A nanobody against a DUF493 domain-containing protein

A leucine at the very end of the chain marks this site on a DUF493 domain-containing protein from Desulfuromonas sp. It belongs to a strand surface flanked by a tyrosine-bearing helix and an N-terminal loop. All structures here were computed, and the effect of each edit was judged from those models rather than measured.

Target: MTDSAVPEIEFPCDYTFKAFGPGNAGDAFRLAVKEAVNRSANCPDDAIRVRLSSGGKYSCVSALTHLTSKEQLYTIYRNLKSIDGLVYLL

Starting nanobody: QVQLVESGGGLVQAGGSLRLSCAASGYTSSINAMGWYRQAPGKERELVAGILLVVGRTYYADSVKGRFTISRDNAKNTVYLQMNSLKPEDTAVYYCAAYVGLNHDKEYWGQGTQVTVSS

This is the structural model for those sequences.
Amino acid sequence: MTDSAVPEIEFPCDYTFKAFGPGNAGDAFRLAVKEAVNRSANCPDDAIRVRLSSGGKYSCVSALTHLTSKEQLYTIYRNLKSIDGLVYLL
Amino acid sequence: QVQLVESGGGLVQAGGSLRLSCAASGYTSSINAMGWYRQAPGKERELVAGILLVVGRTYYADSVKGRFTISRDNAKNTVYLQMNSLKPEDTAVYYCAAYVGLNHDKEYWGQGTQVTVSS
């Protein structure tokens, strides 16, 4: 039986990946996120936002990405997970 | 909308274990991620562990890796945090969070459950 607790997403969709990394990495973490997403998608700079958490402990990089398949979603999460210094993904 | 209820907190001696539960109710079908955060007095709320439900992956803060395990009960929309080898520095209020939607732009938080680890 299919596990109904797993969310179902209809494709195509606009999906925002949020990656959390070190707050003191400057632009390096944002570039790593952009590269990871763009191995299988086209996410330009104006679709990427960076903010620091309160207190500056984390950098949150948001990448608004047009996805056409579930395989693309999994691939991007796999690529993001391999980034050095990655703390957390949404 | 979505309601989160934490349970399982309490007082425990260092080296002990606790299991926290977070039950989600309401419109839970669009929850894409859930997580545990903690906040000690005078400190910022910090991520402890998370589960990214859309792909079935878990994440941990470095300070708890190897000691804490996040898991879920698919049938009950419940997420657990098993906390082993507890240390006094784990003392905090633990909050459950849920993230909804493709942009993760709606956050829901529980009321928190106190965990106190005595030396």

Residues are numbered sequentially along each chain, not by an antibody scheme. In the starting design, which served as the first lead, CDR2 and CDR3 met over the target's terminal Leu90. CDR2 also reached the helix and the N-terminal loop, while CDR3 paired with the strand at target Thr16.

Mutant 1. Changing Tyr59 to Pro in CDR2 lowered predicted affinity. The tyrosine had rested against target Tyr88 and Leu89, but the mutant could not be placed reliably. Proline removes both the aromatic ring and a backbone NH, and either loss may have mattered.

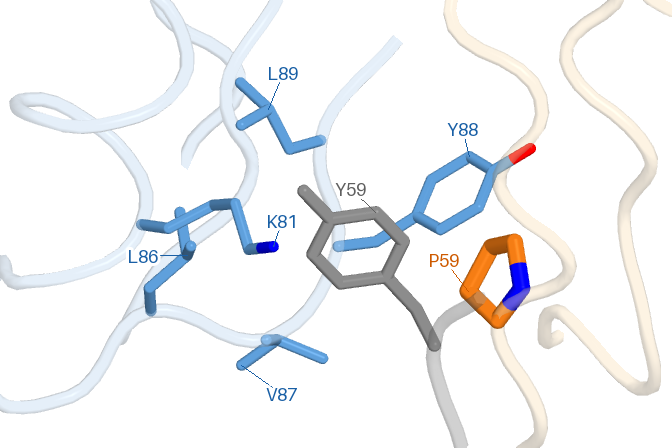
Tyr59 to Pro near target Tyr88 and Leu89, with the old side chain in gray, the new one in orange and target residues in blue. These views use one predicted model apiece and draw its polar contacts as dashes; the text counts only contacts that most of the models share.

Mutant 2. With Leu52 to Tyr in CDR2, predicted affinity was far lower. The leucine had lain against target Tyr77 and Leu90, where helix and strand meet. No dependable binding arrangement emerged with tyrosine, whose longer, rigid side chain probably did not fit that space.

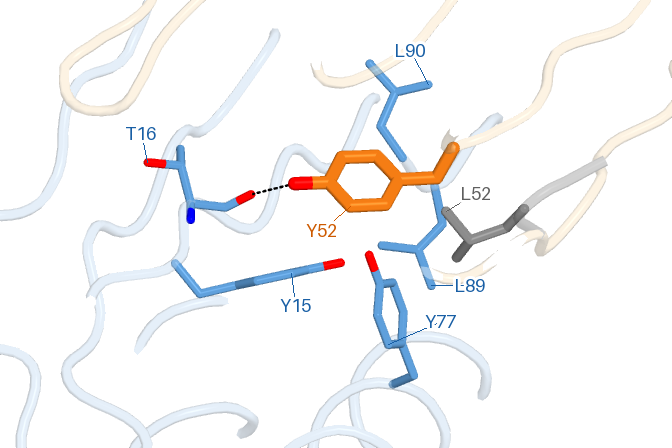
Leu52 to Tyr beside target Tyr77 and Leu90.

Mutant 3. Tyr59 to Gly gave lower predicted affinity and left the binder's position uncertain. Glycine has no side chain to cover target Tyr88 and Leu89. Together with the proline result, this suggested that the position needed a side chain able to reach the target, a well-supported backbone, or both.

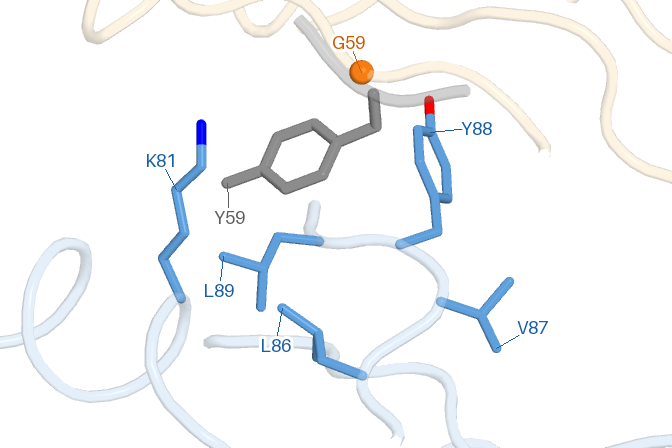
Tyr59 to Gly near target Tyr88 and Leu89.

Mutant 4. Tyr99 to His in CDR3 left predicted affinity about the same, and Tyr99 was kept. The smaller ring still touched target Leu90. Elsewhere, binder Leu52 gained contact with target Leu89, while binder Asn74 left target Ala5 and the backbone of binder His104 lost its hydrogen bond to target Lys18.

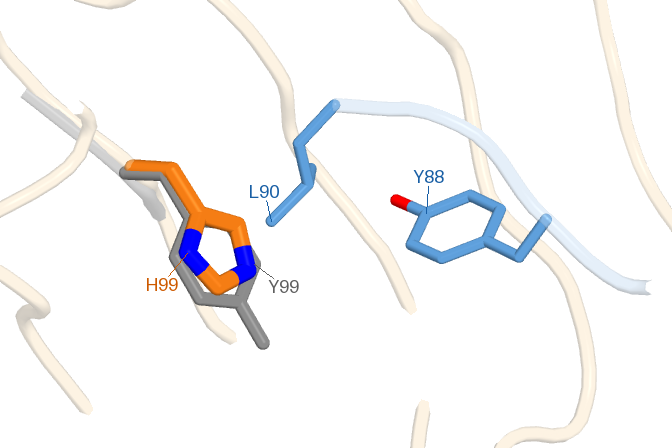
Tyr99 to His beside target Tyr88 and Leu90.

Mutant 5. Predicted affinity was essentially unchanged by Ile31 to Val in CDR1, and the edit was not adopted. Both side chains only grazed target Pro7, so removing a methyl group altered little at the interface.

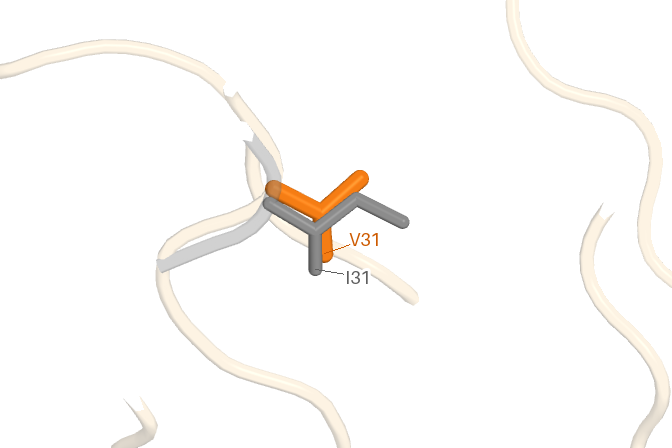
Ile31 to Val, with no target residue close enough to be drawn.

Mutant 6. Leu53 to Lys in CDR2 reduced predicted affinity. The leucine had made a nonpolar contact with Pro7 in the target's N-terminal loop, whereas the mutant's docking was uncertain. A proline ring offers nothing to pair with a positive charge, which may explain the loss.

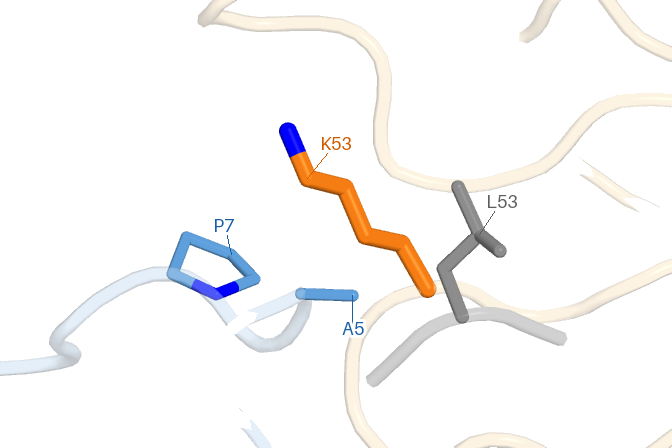
Leu53 to Lys near target Ala5 and Pro7.

Mutant 7. Tyr59 to Ile made no clear difference to predicted affinity, so the tyrosine stayed. Isoleucine maintained the packing against target Tyr88 and Leu89, indicating that a ring was not essential. Binder Leu52, Val54 and Thr58 gained contacts with target Leu89, Leu73 and Lys81, respectively, without an overall benefit.

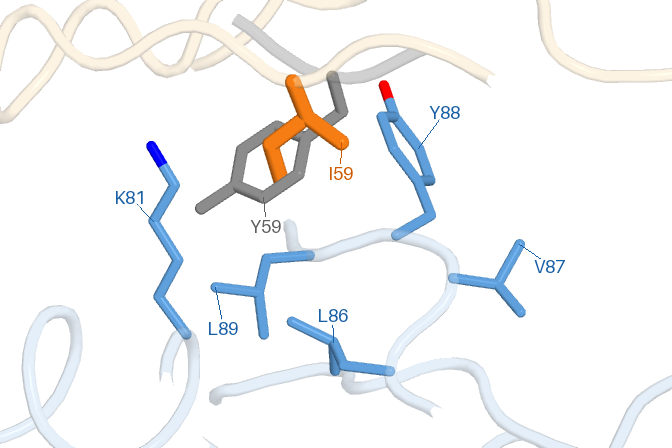
Tyr59 to Ile beside target Tyr88 and Leu89.

Mutant 8. After Tyr99 to Arg, predicted affinity was much lower. The ring contact with target Leu90 gave way to a complex that could not be modelled with confidence. A long, positively charged side chain plausibly suited neither that leucine nor the nearby target Lys18.

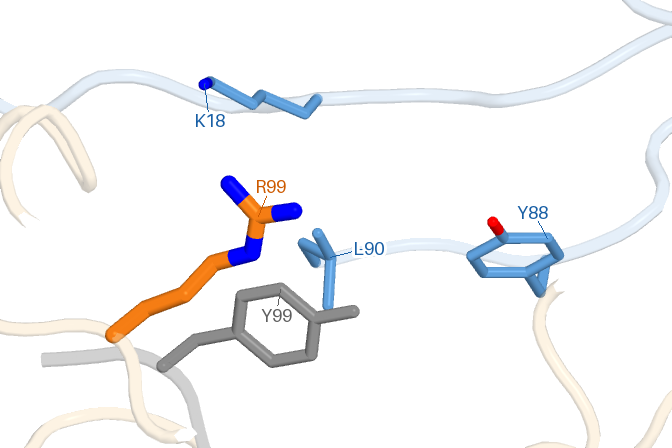
Tyr99 to Arg near target Lys18, Tyr88 and Leu90.

Mutant 9. Arg57 to Met in CDR2 raised predicted affinity, and this mutant became the current lead. The arginine had only brushed target Lys81, whereas methionine lay along Tyr74, Tyr77 and Arg78 of the target helix. A flexible, uncharged side chain probably suited this aromatic and basic surface better than another positive charge. Binder Leu52 also reached target Leu89, the backbone of binder Thr58 hydrogen-bonded to target Lys81, and binder His104 hydrogen-bonded to target Tyr15. Binder Val54 lost contact with target Tyr77.

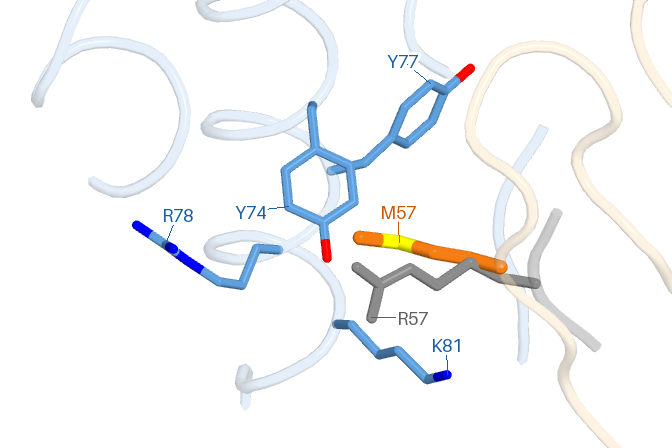
Arg57 to Met beside target Tyr74, Tyr77, Arg78 and Lys81.

Mutant 10. His104 to Phe in CDR3 matched the current lead in predicted affinity and was set aside. Phenylalanine retained the packing against target Tyr15, Lys18 and Leu90 but gave up histidine's hydrogen bonds to Tyr15 and the Thr16 backbone. Binder Asn103 also lost its bond to Thr16, and binder Met57 traded target Tyr74 and Arg78 for Lys81. The lost bonds apparently contributed little on balance.

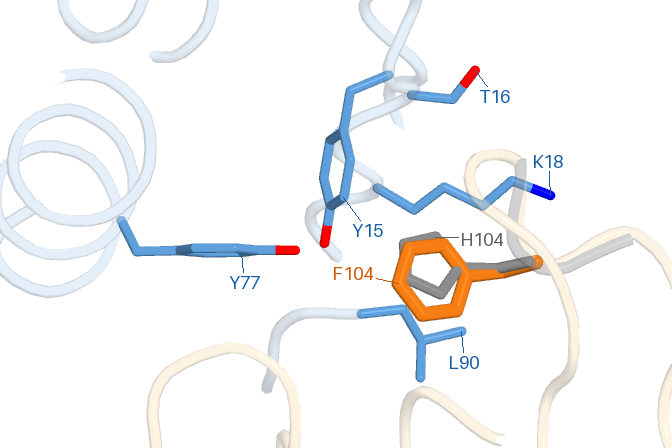
His104 to Phe among target Tyr15, Thr16, Lys18 and Leu90.

Mutant 11. Ser29 to Ile in CDR1 had no appreciable effect on predicted affinity, and serine was retained. Like serine, isoleucine scarcely reached target Pro7, so its added nonpolar surface found no real partner.

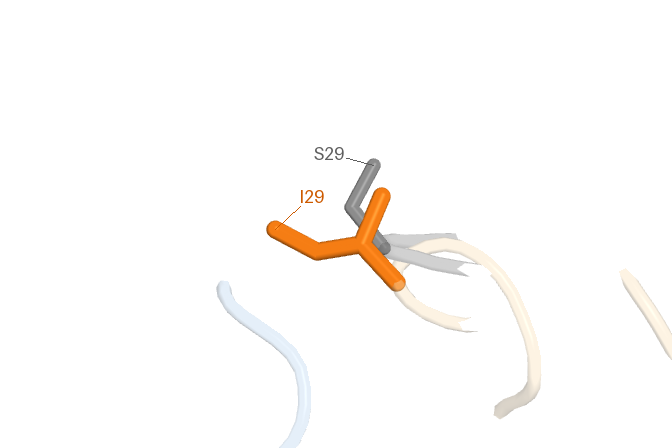
Ser29 to Ile, with no target residue within drawing range.

Mutant 12. Predicted affinity held steady with Tyr99 to Phe, leaving the current lead in place. The ring still met target Leu90, so the hydroxyl appeared dispensable. Tyrosine, histidine and phenylalanine, all flat rings, had served comparably where arginine had not.

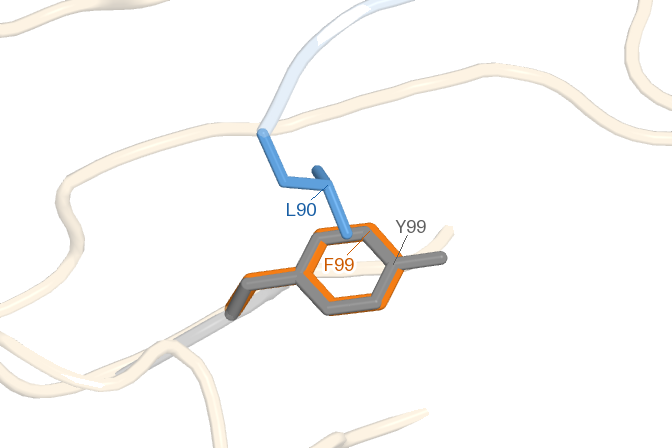
Tyr99 to Phe beside target Leu90.

Mutant 13. Ser29 to Trp left predicted affinity about level and was not carried forward. Even this large side chain made only glancing contact with target Pro7, suggesting that the position lay outside the useful interface.

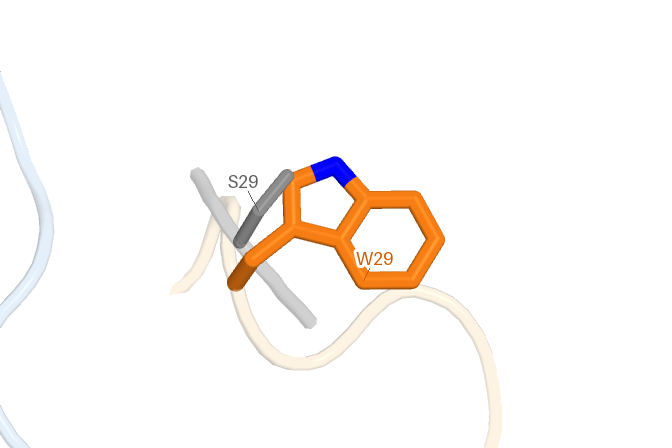
Ser29 to Trp, with no target residue near enough to appear.

Mutant 14. His104 to Pro produced little change in predicted affinity, and histidine stayed. Proline touched only target Lys18, losing the contacts with Tyr15, Thr16 and Leu90. Binder Glu44 gained a hydrogen bond to target Ser54 and binder Val54 regained target Tyr77, while binder Met57 left target Tyr74 and binder Asn103 lost a backbone bond to Lys18. The contacts did not readily explain this tolerance.

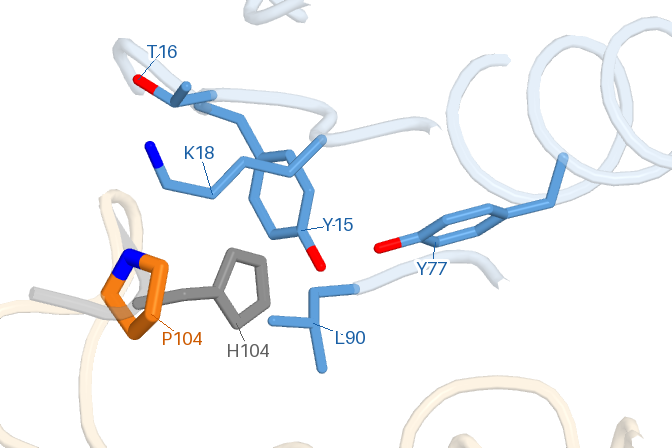
His104 to Pro near target Tyr15, Thr16, Lys18 and Leu90.

Mutant 15. With Tyr59 to Asp, predicted affinity was similar to that of the current lead, which was kept. In that lead, tyrosine both packed against target Tyr88 and Leu89 and hydrogen-bonded to the Leu89 backbone. Aspartate preserved the Tyr88 contact and the bond, and added a salt bridge to target Lys81 that may have offset the lost Leu89 packing. Binder Glu44 again bonded to target Ser54, and binder Met57 left target Tyr74.

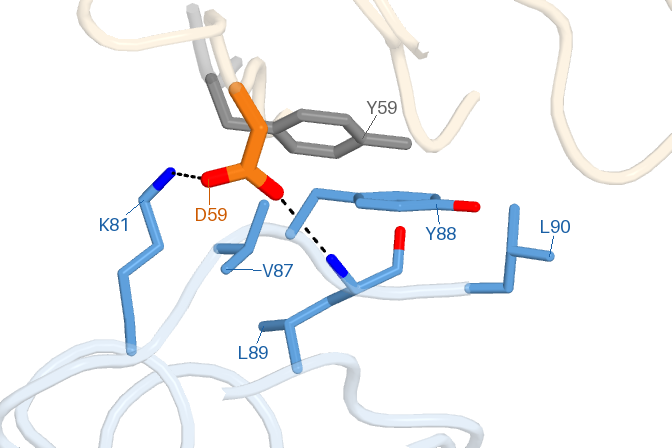
Tyr59 to Asp beside target Lys81, Tyr88 and Leu89.

Mutant 16. Ser29 to Tyr neither raised nor lowered predicted affinity noticeably, and it was dropped. Tyrosine stayed at the fringe of target Pro7, as serine, isoleucine and tryptophan had.

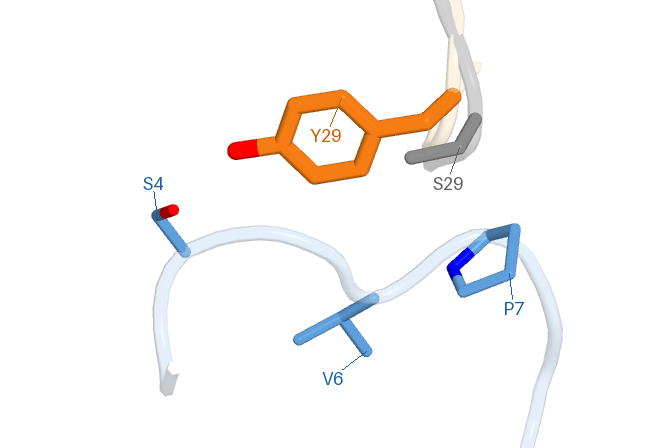
Ser29 to Tyr near target Ser4, Val6 and Pro7.

Mutant 17. Predicted affinity fell with Val55 to Ser in CDR2. Valine had nestled against Leu73, Tyr74 and Tyr77 of the target helix, while serine touched only Tyr74. The backbone of binder Val54 gained a hydrogen bond to Tyr74, and binder Met57 exchanged Tyr74 for target Lys81. These shifts apparently could not replace the lost hydrophobic packing.

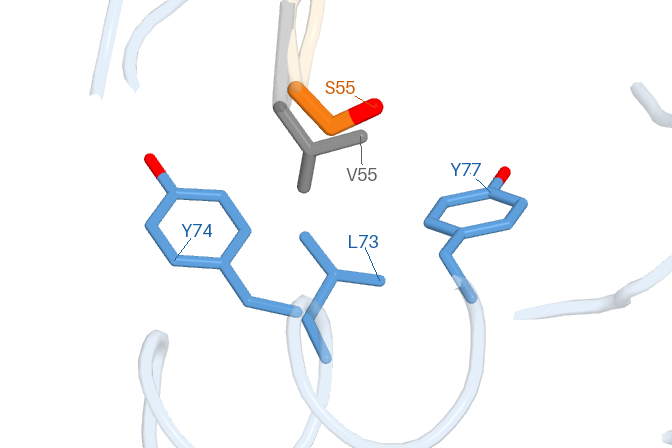
Val55 to Ser beside target Leu73, Tyr74 and Tyr77.

Mutant 18. Tyr59 to Phe gave higher predicted affinity and was adopted on top of Met57. The ring stayed against target Tyr88 and Leu89, lost the hydrogen bond to the Leu89 backbone and gained packing against target Lys81. Binder Met57 also exchanged target Tyr74 for Lys81, and binder Asn103 lost its backbone bond to target Lys18. Removing the hydroxyl may have let the ring settle against the lysine's hydrocarbon stem, a contact that isoleucine had not made.

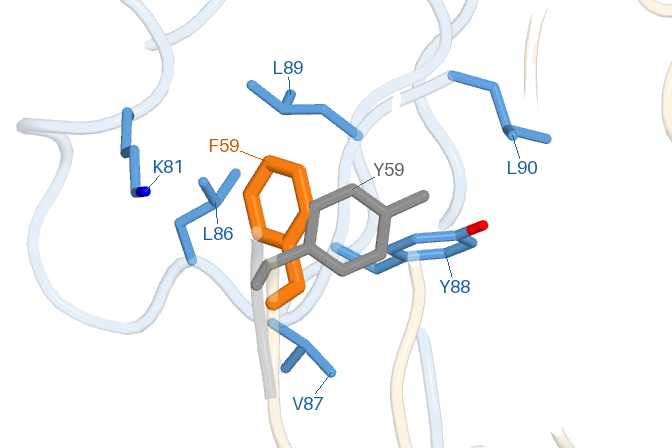
Tyr59 to Phe among target Lys81, Tyr88 and Leu89.

The best design overall was mutant 18, carrying Arg57 to Met and Tyr59 to Phe. Its predicted affinity was far higher than that of the starting nanobody, although confidence in the modelled interface was only moderate.

Final nanobody: QVQLVESGGGLVQAGGSLRLSCAASGYTSSINAMGWYRQAPGKERELVAGILLVVGMTFYADSVKGRFTISRDNAKNTVYLQMNSLKPEDTAVYYCAAYVGLNHDKEYWGQGTQVTVSS

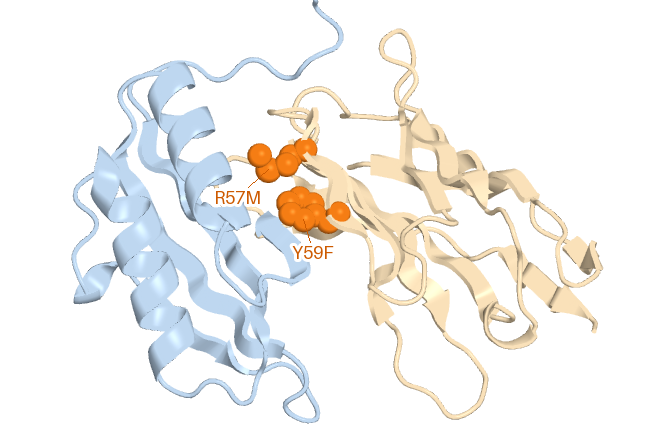
The final complex, with the target in pale blue, the binder in pale orange and the Arg57 to Met and Tyr59 to Phe edits as orange spheres.

The predictions favored a largely nonpolar CDR2 spanning the target's helix and terminal strand. They preferred leucine at binder position 52 against target Tyr77 and Leu90, leucine at 53 against Pro7, and valine at 55 against Leu73, Tyr74 and Tyr77. Uncharged methionine suited binder position 57 beside target Tyr77, Arg78 and Lys81. Phenylalanine did best at 59, against target Lys81, Tyr88 and Leu89, although tyrosine, isoleucine and aspartate were tolerated. In CDR3, position 99 favored a flat ring on target Leu90.

Binder position 104 was permissive despite its many contacts, and CDR1 positions 29 and 31 offered no gain. The contacts of binder Leu102 and Asn103 with target Thr16, and the salt bridge from binder Glu46 to target Lys57, were present in the final model, but those residues were never varied. The predictions argued against positive charge at binder positions 53, 57 and 99, a bulky ring at 52, a small polar side chain at 55, and glycine or proline at 59.